# Substitutions in a minibinder against the molybdopterin synthase sulfur carrier subunit

The target was the molybdopterin synthase sulfur carrier subunit from Pseudomonadota, and the binder was a 76-residue miniprotein. Every structure and binding outcome described here was computed, not measured.

Target sequence: MRVIHVTYFAALRDATGFAEETLKTEAKTVKALFQELAAKYRWPLSDTDIRFAINDRYHPADTVLNEGDKIVFIPPVAGG

Starting design: NPPNATPEERGFNEFMQALIDQLMAFLAGQITDYEMIRKIIKLGERILEQAKTSDEKLDPKIIAQLEEALKEAKAQ

Co-folded model of the target and the binder:
Amino acid sequence: MRVIHVTYFAALRDATGFAEETLKTEAKTVKALFQELAAKYRWPLSDTDIRFAINDRYHPADTVLNEGDKIVFIPPVAGG
Amino acid sequence: NPPNATPEERGFNEFMQALIDQLMAFLAGQITDYEMIRKIIKLGERILEQAKTSDEKLDPKIIAQLEEALKEAKAQ
């Protein structure tokens, strides 16, 4: 289980009620973390609609998460 | 995307495009959350540096577009 820091923008901030969240997760990858959060907050966006940054750098969605990672989810603009 | 882009290169190009889309929406007056835009600008500058120093064959048109969008957003 890892402690992860997440930043939410726009519709994701509205859906979670947070601009930022610190959470413990058993997710091993950014994609798995996204799927966990999507189920928790019931947001309708798929992982193909969202882009990820880890520690202010681009990484692929199957990147393994490390303790203390800072994740940013970038939602689509036309989240209408 | 360049004609022979790998999946990782395509993903990076698409990430930069997502940042460009956020910045352009801000410049068009569609985004009024200035705290969010400040965070996007800071992230965009770090991503631009990553792209410019990367060994990957990233799309130079997208890199140029990100650089210009950041410049314009910062001028606001």

The starting design met the target with two helices. On helix 1, E8 lay against target P60 and F12 against target Y58, while E14 (through a salt bridge) and A18 met target R51. Binder F15 reached across target R51, F52, A53, Y58 and I74, and L19 also touched I74. Binder Q22 hydrogen-bonded to the backbone of target P75 and, with A25, touched target V77.

In the connecting loop, D33 formed a salt bridge with target R13. On helix 2, M36, K39 and I40 gathered around target F9, with K39 also pairing with target E20. Binder L43, R46, I47 and Q50 ran along target A53 and the D56–Y58 loop.

## 1. Q22Y

Q22Y came out ahead of the starting design in the prediction. Tyrosine kept the hydrogen bond to the target's P75 backbone and the contact with V77, while spreading over target A10, I74, P75 and P76. Covering this nonpolar patch probably outweighed the contacts lost by binder A18 and L19. The substitution was carried forward.

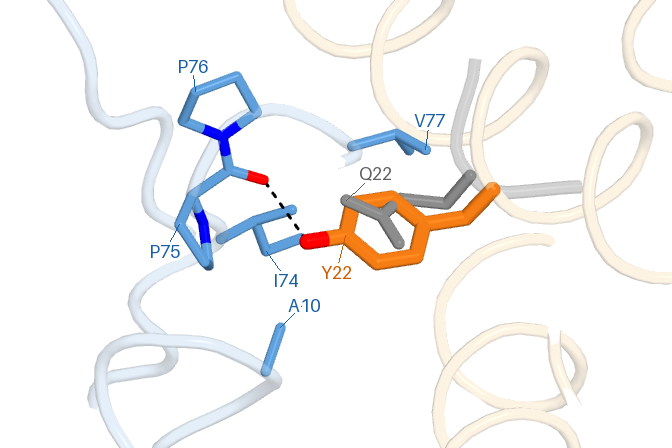
Q22Y beside target A10 and I74–V77, with the old side chain in gray, the new one in orange and target residues in blue. Dashes in these pictures mark polar contacts in a single prediction; a bond that most other predictions lack is treated as absent in the text.

## 2. E14Q

With E14Q, predicted affinity was about the same as for the best design so far. The salt bridge to target R51 became a hydrogen bond and the side chains stayed in contact, suggesting that a neutral partner was enough. E14 was retained.

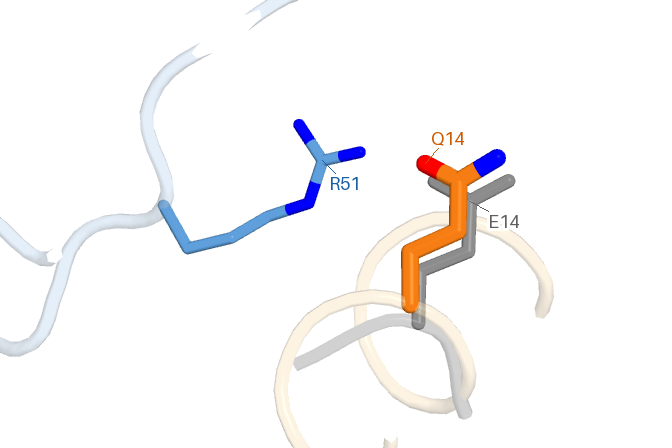
E14Q beside target R51.

## 3. Y22V

Y22V lowered predicted affinity. Valine only grazed target I74, giving up the ring's broad contact and its backbone hydrogen bond. Binder A18 and L19 regained their contacts, while K39 left target F9. Valine was probably too small to cover the patch, and Y22 stayed.

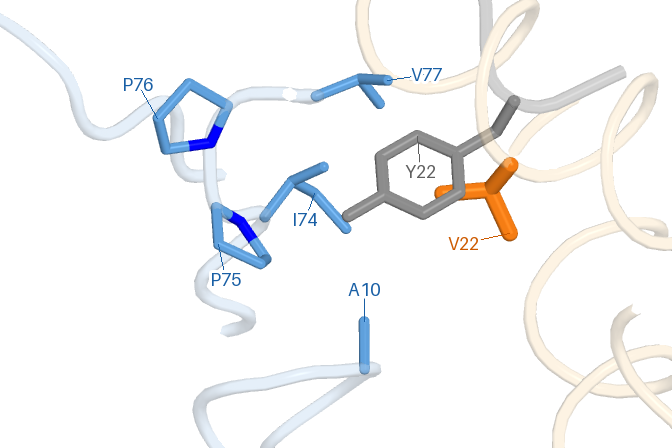
Y22V with target A10 and I74–V77.

## 4. Y22I

The Y22I variant finished roughly level with the best design so far in the prediction. Of the tyrosine's partners, isoleucine kept only target V77, so neither the ring nor the hydrogen bond appeared essential. Its extra nonpolar bulk may have set it apart from valine, though the contacts did not explain why it matched tyrosine. Y22 was kept.

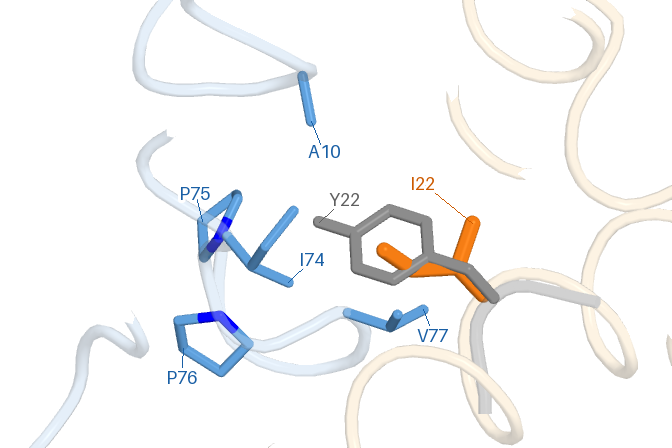
Y22I with target A10 and I74–V77.

## 5. F12Y

F12Y came out behind in the prediction. Either ring rested against target Y58, but binder E8 lost target P60, and binder Q50 lost both its packing and its backbone hydrogen bond with Y58. The added hydroxyl may have disturbed the fit at this end of the interface. The variant was dropped.

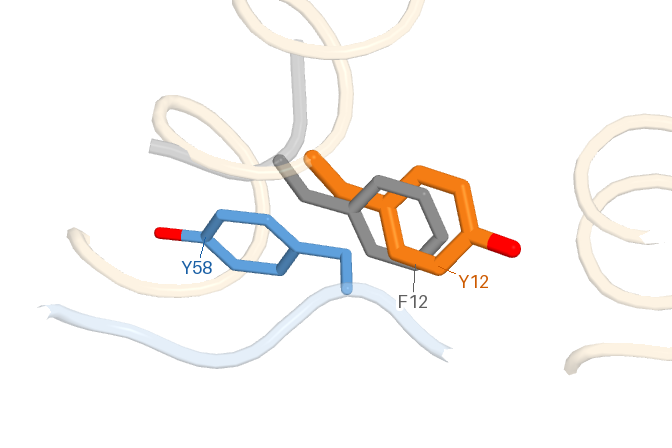
F12Y next to target Y58.

## 6. F15L

Predicted affinity was higher with F15L. Phenylalanine had touched target R51, F52, A53, Y58 and I74, whereas leucine touched only Y58. Elsewhere, binder E8 gained packing and a backbone hydrogen bond with target Y58, binder A18 returned to target R51, and binder I47 lost Y58. The smaller side chain may have let helix 1 settle more favorably, even though it reached less of the target itself. F15L/Q22Y became the best design so far.

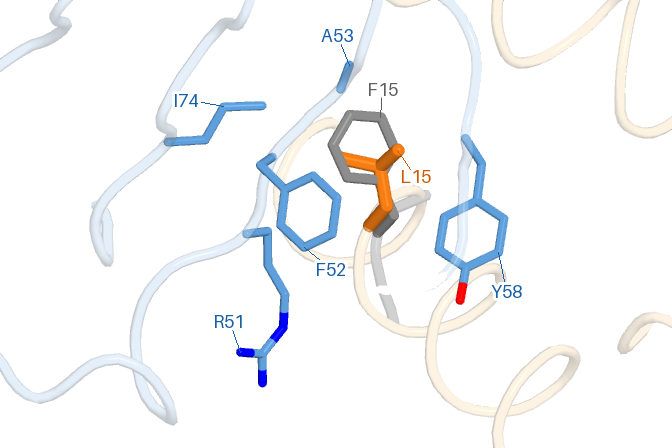
F15L among target R51, F52, A53, Y58 and I74.

## 7. R46A

R46A left predicted affinity essentially unchanged. In this background arginine lay against target D56 without a salt bridge, and alanine preserved the contact. The long charged side chain seemed to add little, but the substitution was not adopted.

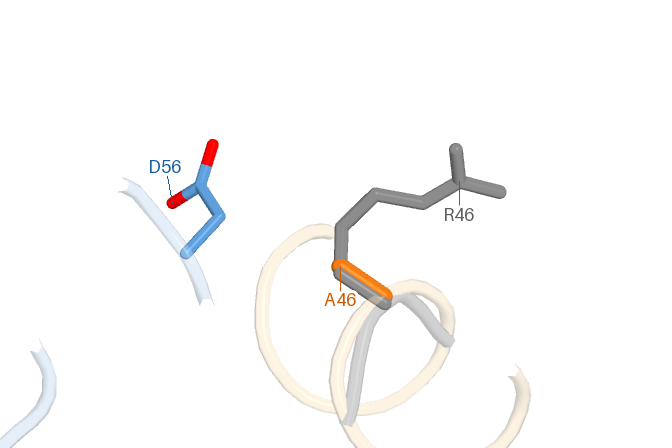
R46A beside target D56.

## 8. L15F/I31Q

Together, L15F/I31Q fell behind in the prediction. Phenylalanine recovered its earlier contacts, and the gains at binder E8 and A18 disappeared. In the binder's loop, I31 had brushed target V77, while glutamine found no stable partner. The result fitted the earlier preference for leucine, although I31Q could also have contributed. Neither was kept.

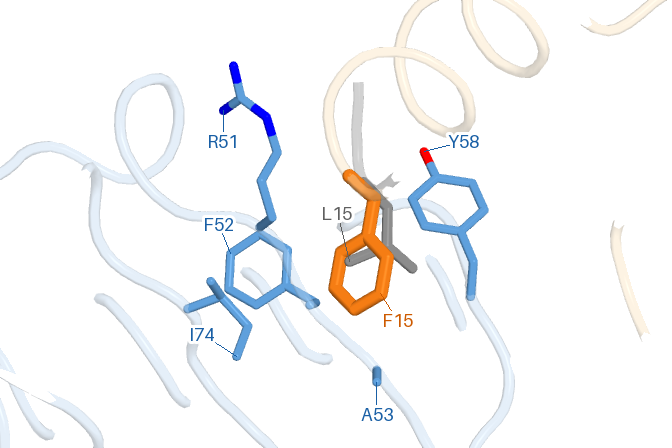
L15F among target R51, F52, A53, Y58 and I74.

## 9. E14Q

E14Q, now alongside L15, again made no appreciable difference to predicted affinity. Glutamine stayed against target R51 with neither a salt bridge nor a hydrogen bond, suggesting that polar pairing here contributed little. The best design so far stood.

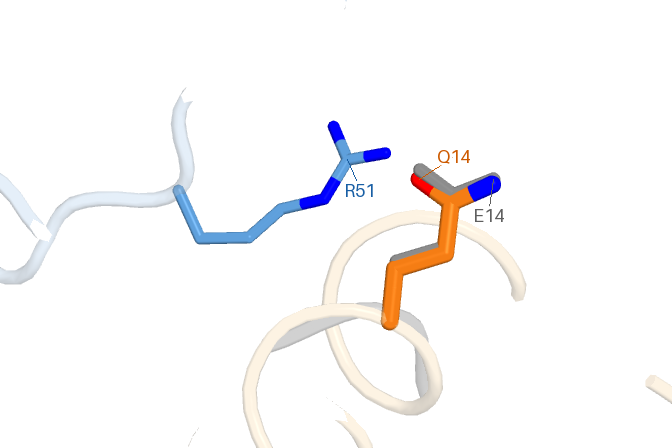
E14Q next to target R51.

## 10. E14D

The prediction placed E14D about even with the best design so far. Aspartate, though shorter, maintained both the packing and the salt bridge with target R51. It was not carried forward.

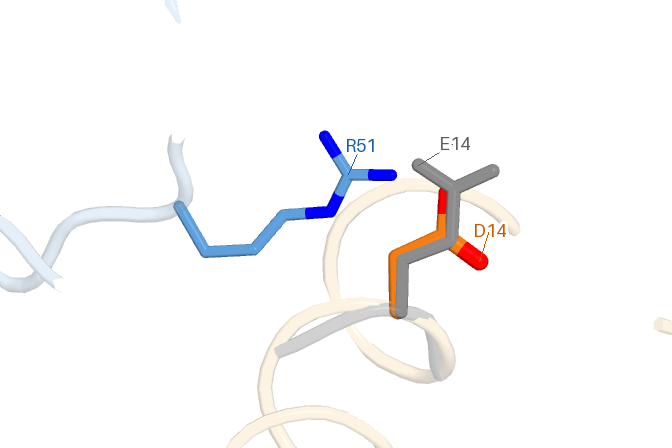
E14D next to target R51.

## 11. G11E/Y22W

G11E/Y22W came out ahead in the prediction. Glycine had hardly reached target Y58, whereas glutamate lay against it and formed a hydrogen bond. Glutamate also generally suits a helix better than glycine.

Tryptophan held on to target A10, P76, V77 and the P75 backbone hydrogen bond, but no longer packed against I74 or P75. Binder L19 regained target I74, while binder E8 and M36 lost packing with target Y58 and A10, respectively. Either substitution, or both, could have produced the gain, and both were carried forward.

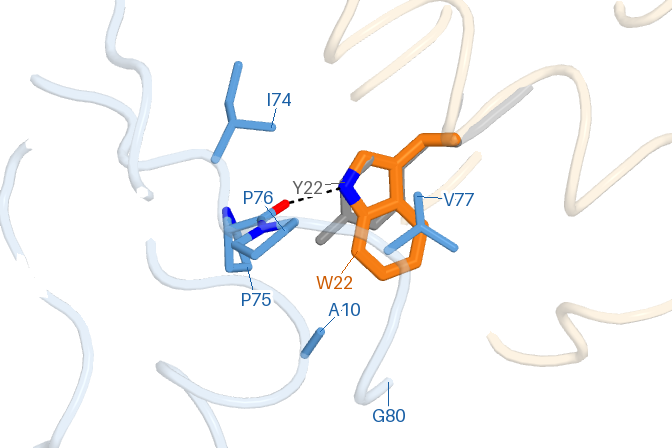
Y22W with target A10, I74–V77 and G80.

## 12. D33Y/I47E

Predicted affinity was far lower for D33Y/I47E. The binder could not be placed reliably, so its new contacts were unknown. D33Y removed the charge that had paired with target R13, and I47E put an acid where isoleucine had rested against target R57, next to acidic D56. Either could have been responsible, and both were discarded.

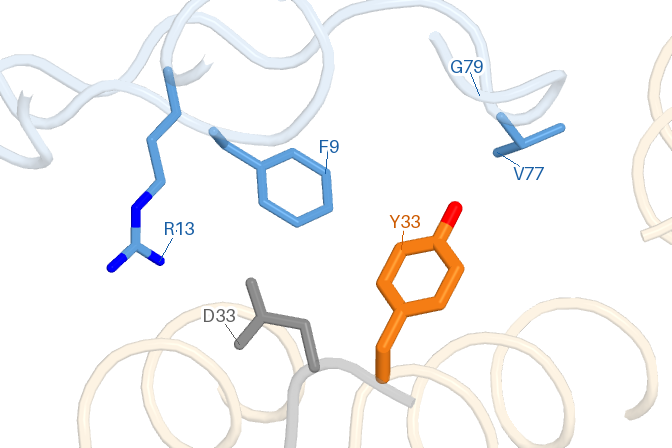
D33Y with target F9, R13, V77 and G79.

## 13. F12W/I47T

F12W/I47T trailed the best design so far in the prediction. Tryptophan still met target Y58, but threonine lost target R57 and only skimmed D56. Binder L19 also lost target I74. Extra bulk at binder position 12 or reduced nonpolar surface at 47 could have accounted for the decline. Neither was adopted.

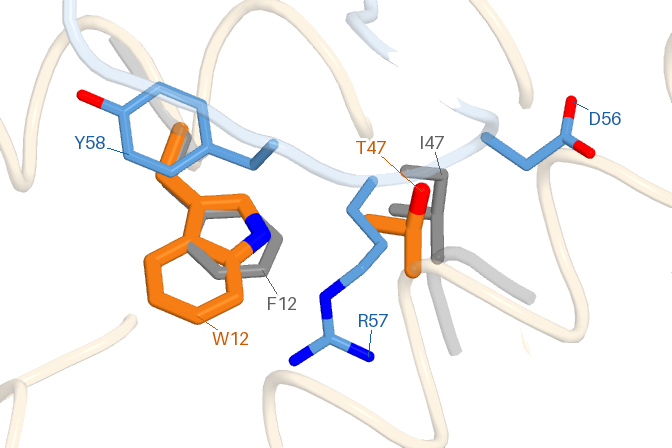
F12W/I47T near target D56, R57 and Y58.

## 14. L43R

L43R came out far behind in the prediction. Leucine had sat against target A53 and D56, and arginine traded that packing for a salt bridge with D56. The new ion pair apparently could not repay the loss of a compact hydrophobic side chain against the target's strand. L43 was retained.

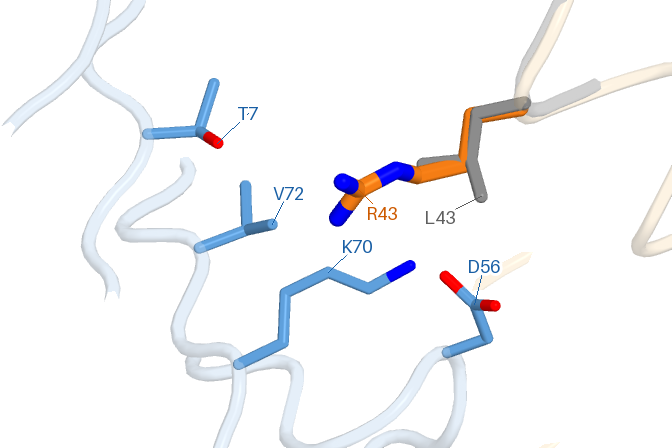
L43R with target T7, D56, K70 and V72, the old binder superimposed on the new pose.

## 15. W22E

With W22E, predicted affinity was lower. Glutamate touched target I74 and V77 but lost A10, P76 and the P75 backbone hydrogen bond, while binder L43 gained target V72. A charged group probably suited this nonpolar patch poorly, and W22 stayed.

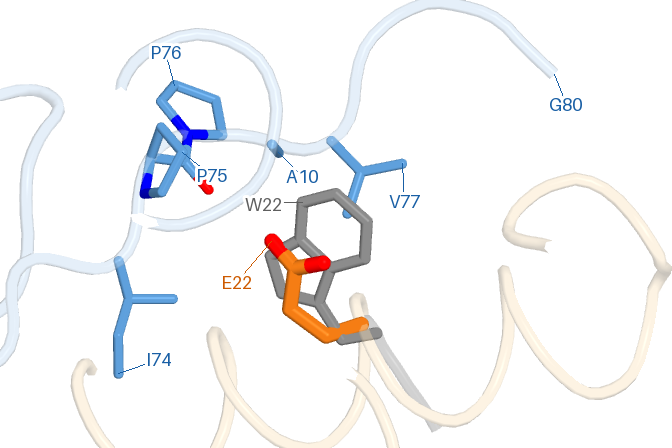
W22E with target A10, I74–V77 and G80.

## 16. E14K

The charge reversal E14K left predicted affinity about where it was. Lysine remained against target R51, replacing a salt bridge with neighboring like charges. Binder E11 gave up its hydrogen bond to target Y58 and paired with R51, which may have offset the repulsion. E14 was kept.

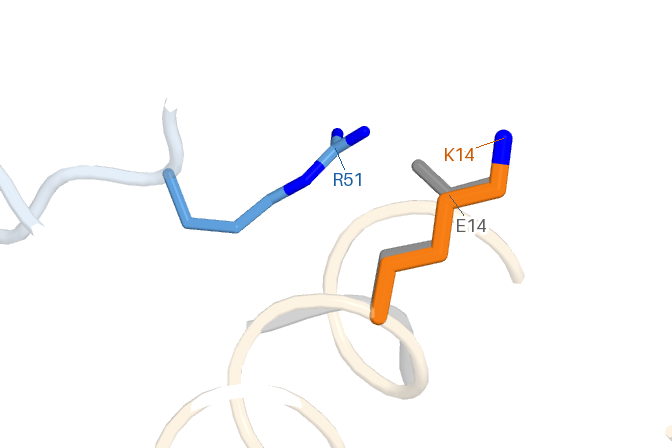
E14K beside target R51.

## 17. L19Y

The prediction put L19Y behind the best design so far. Tyrosine touched target I74 as leucine had. Binder L15 gained target F52, and binder L43 shifted from target A53 to V72. The ring may have crowded its neighbors, but the contacts gave no clear cause. L19 was retained.

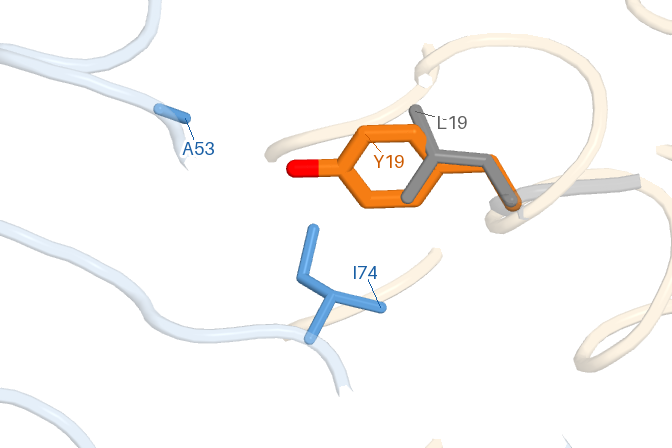
L19Y near target A53 and I74.

## 18. L15F/K39R

L15F/K39R gave far lower predicted affinity. Arginine preserved lysine's contact with target F9 and its salt bridge with target E20. Phenylalanine regained its broad footprint, binder M36 and I47 recovered target A10 and Y58, respectively, and binder E14 lost its packing against target R51. The direction agreed with the other comparisons at position 15, but the contacts did not explain the size of the drop, and K39R was never tested alone. Neither was kept.

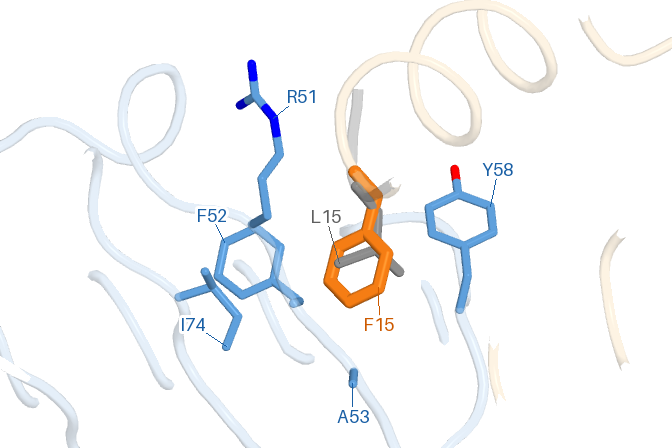
L15F with target R51, F52, A53, Y58 and I74.

## The final design

The best design overall was variant 11, which carried G11E/F15L/Q22W relative to the start. It came out far ahead of the starting design in the prediction, with a confidently modelled interface.

Final sequence: NPPNATPEEREFNELMQALIDWLMAFLAGQITDYEMIRKIIKLGERILEQAKTSDEKLDPKIIAQLEEALKEAKAQ

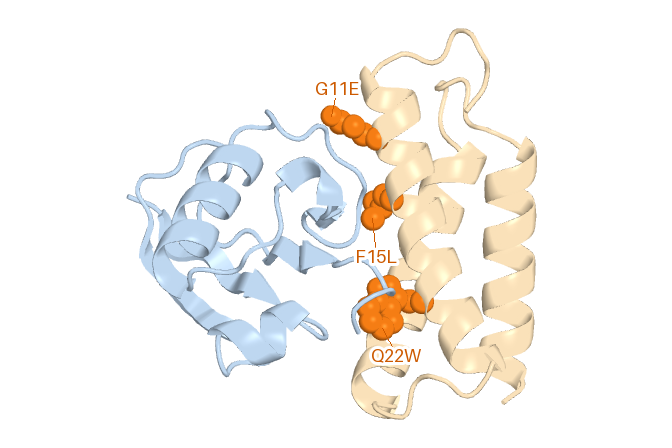
The final complex, with the target in pale blue, the binder in pale orange and the G11E/F15L/Q22W side chains as orange spheres.

## What this target wants from a binder

The predictions favored a large, mostly nonpolar side chain at binder position 22, facing target A10 and P75–V77. Tyrosine and isoleucine performed alike and tryptophan served in the final design, while glutamine, valine and glutamate fell behind in their comparisons. Around target Y58 and I74, fit appeared to matter more than size: the binder did better with leucine than phenylalanine at 15, leucine than tyrosine at 19, and phenylalanine than tyrosine at 12. Glutamate at 11 added a hydrogen bond to target Y58, although its benefit was not separated from that of W22.

On helix 2, the predictions strongly favored leucine over arginine at 43. The final design also kept M36, K39 and I40 around target F9, D33 paired with target R13, and I47 against target R57, though none was tested alone. Binder positions 14 and 46 tolerated losing their charge. The changes to avoid, according to the predictions, were larger rings at 15 and 19 and charges in place of hydrophobic packing at 22 and 43, even where a new salt bridge could form.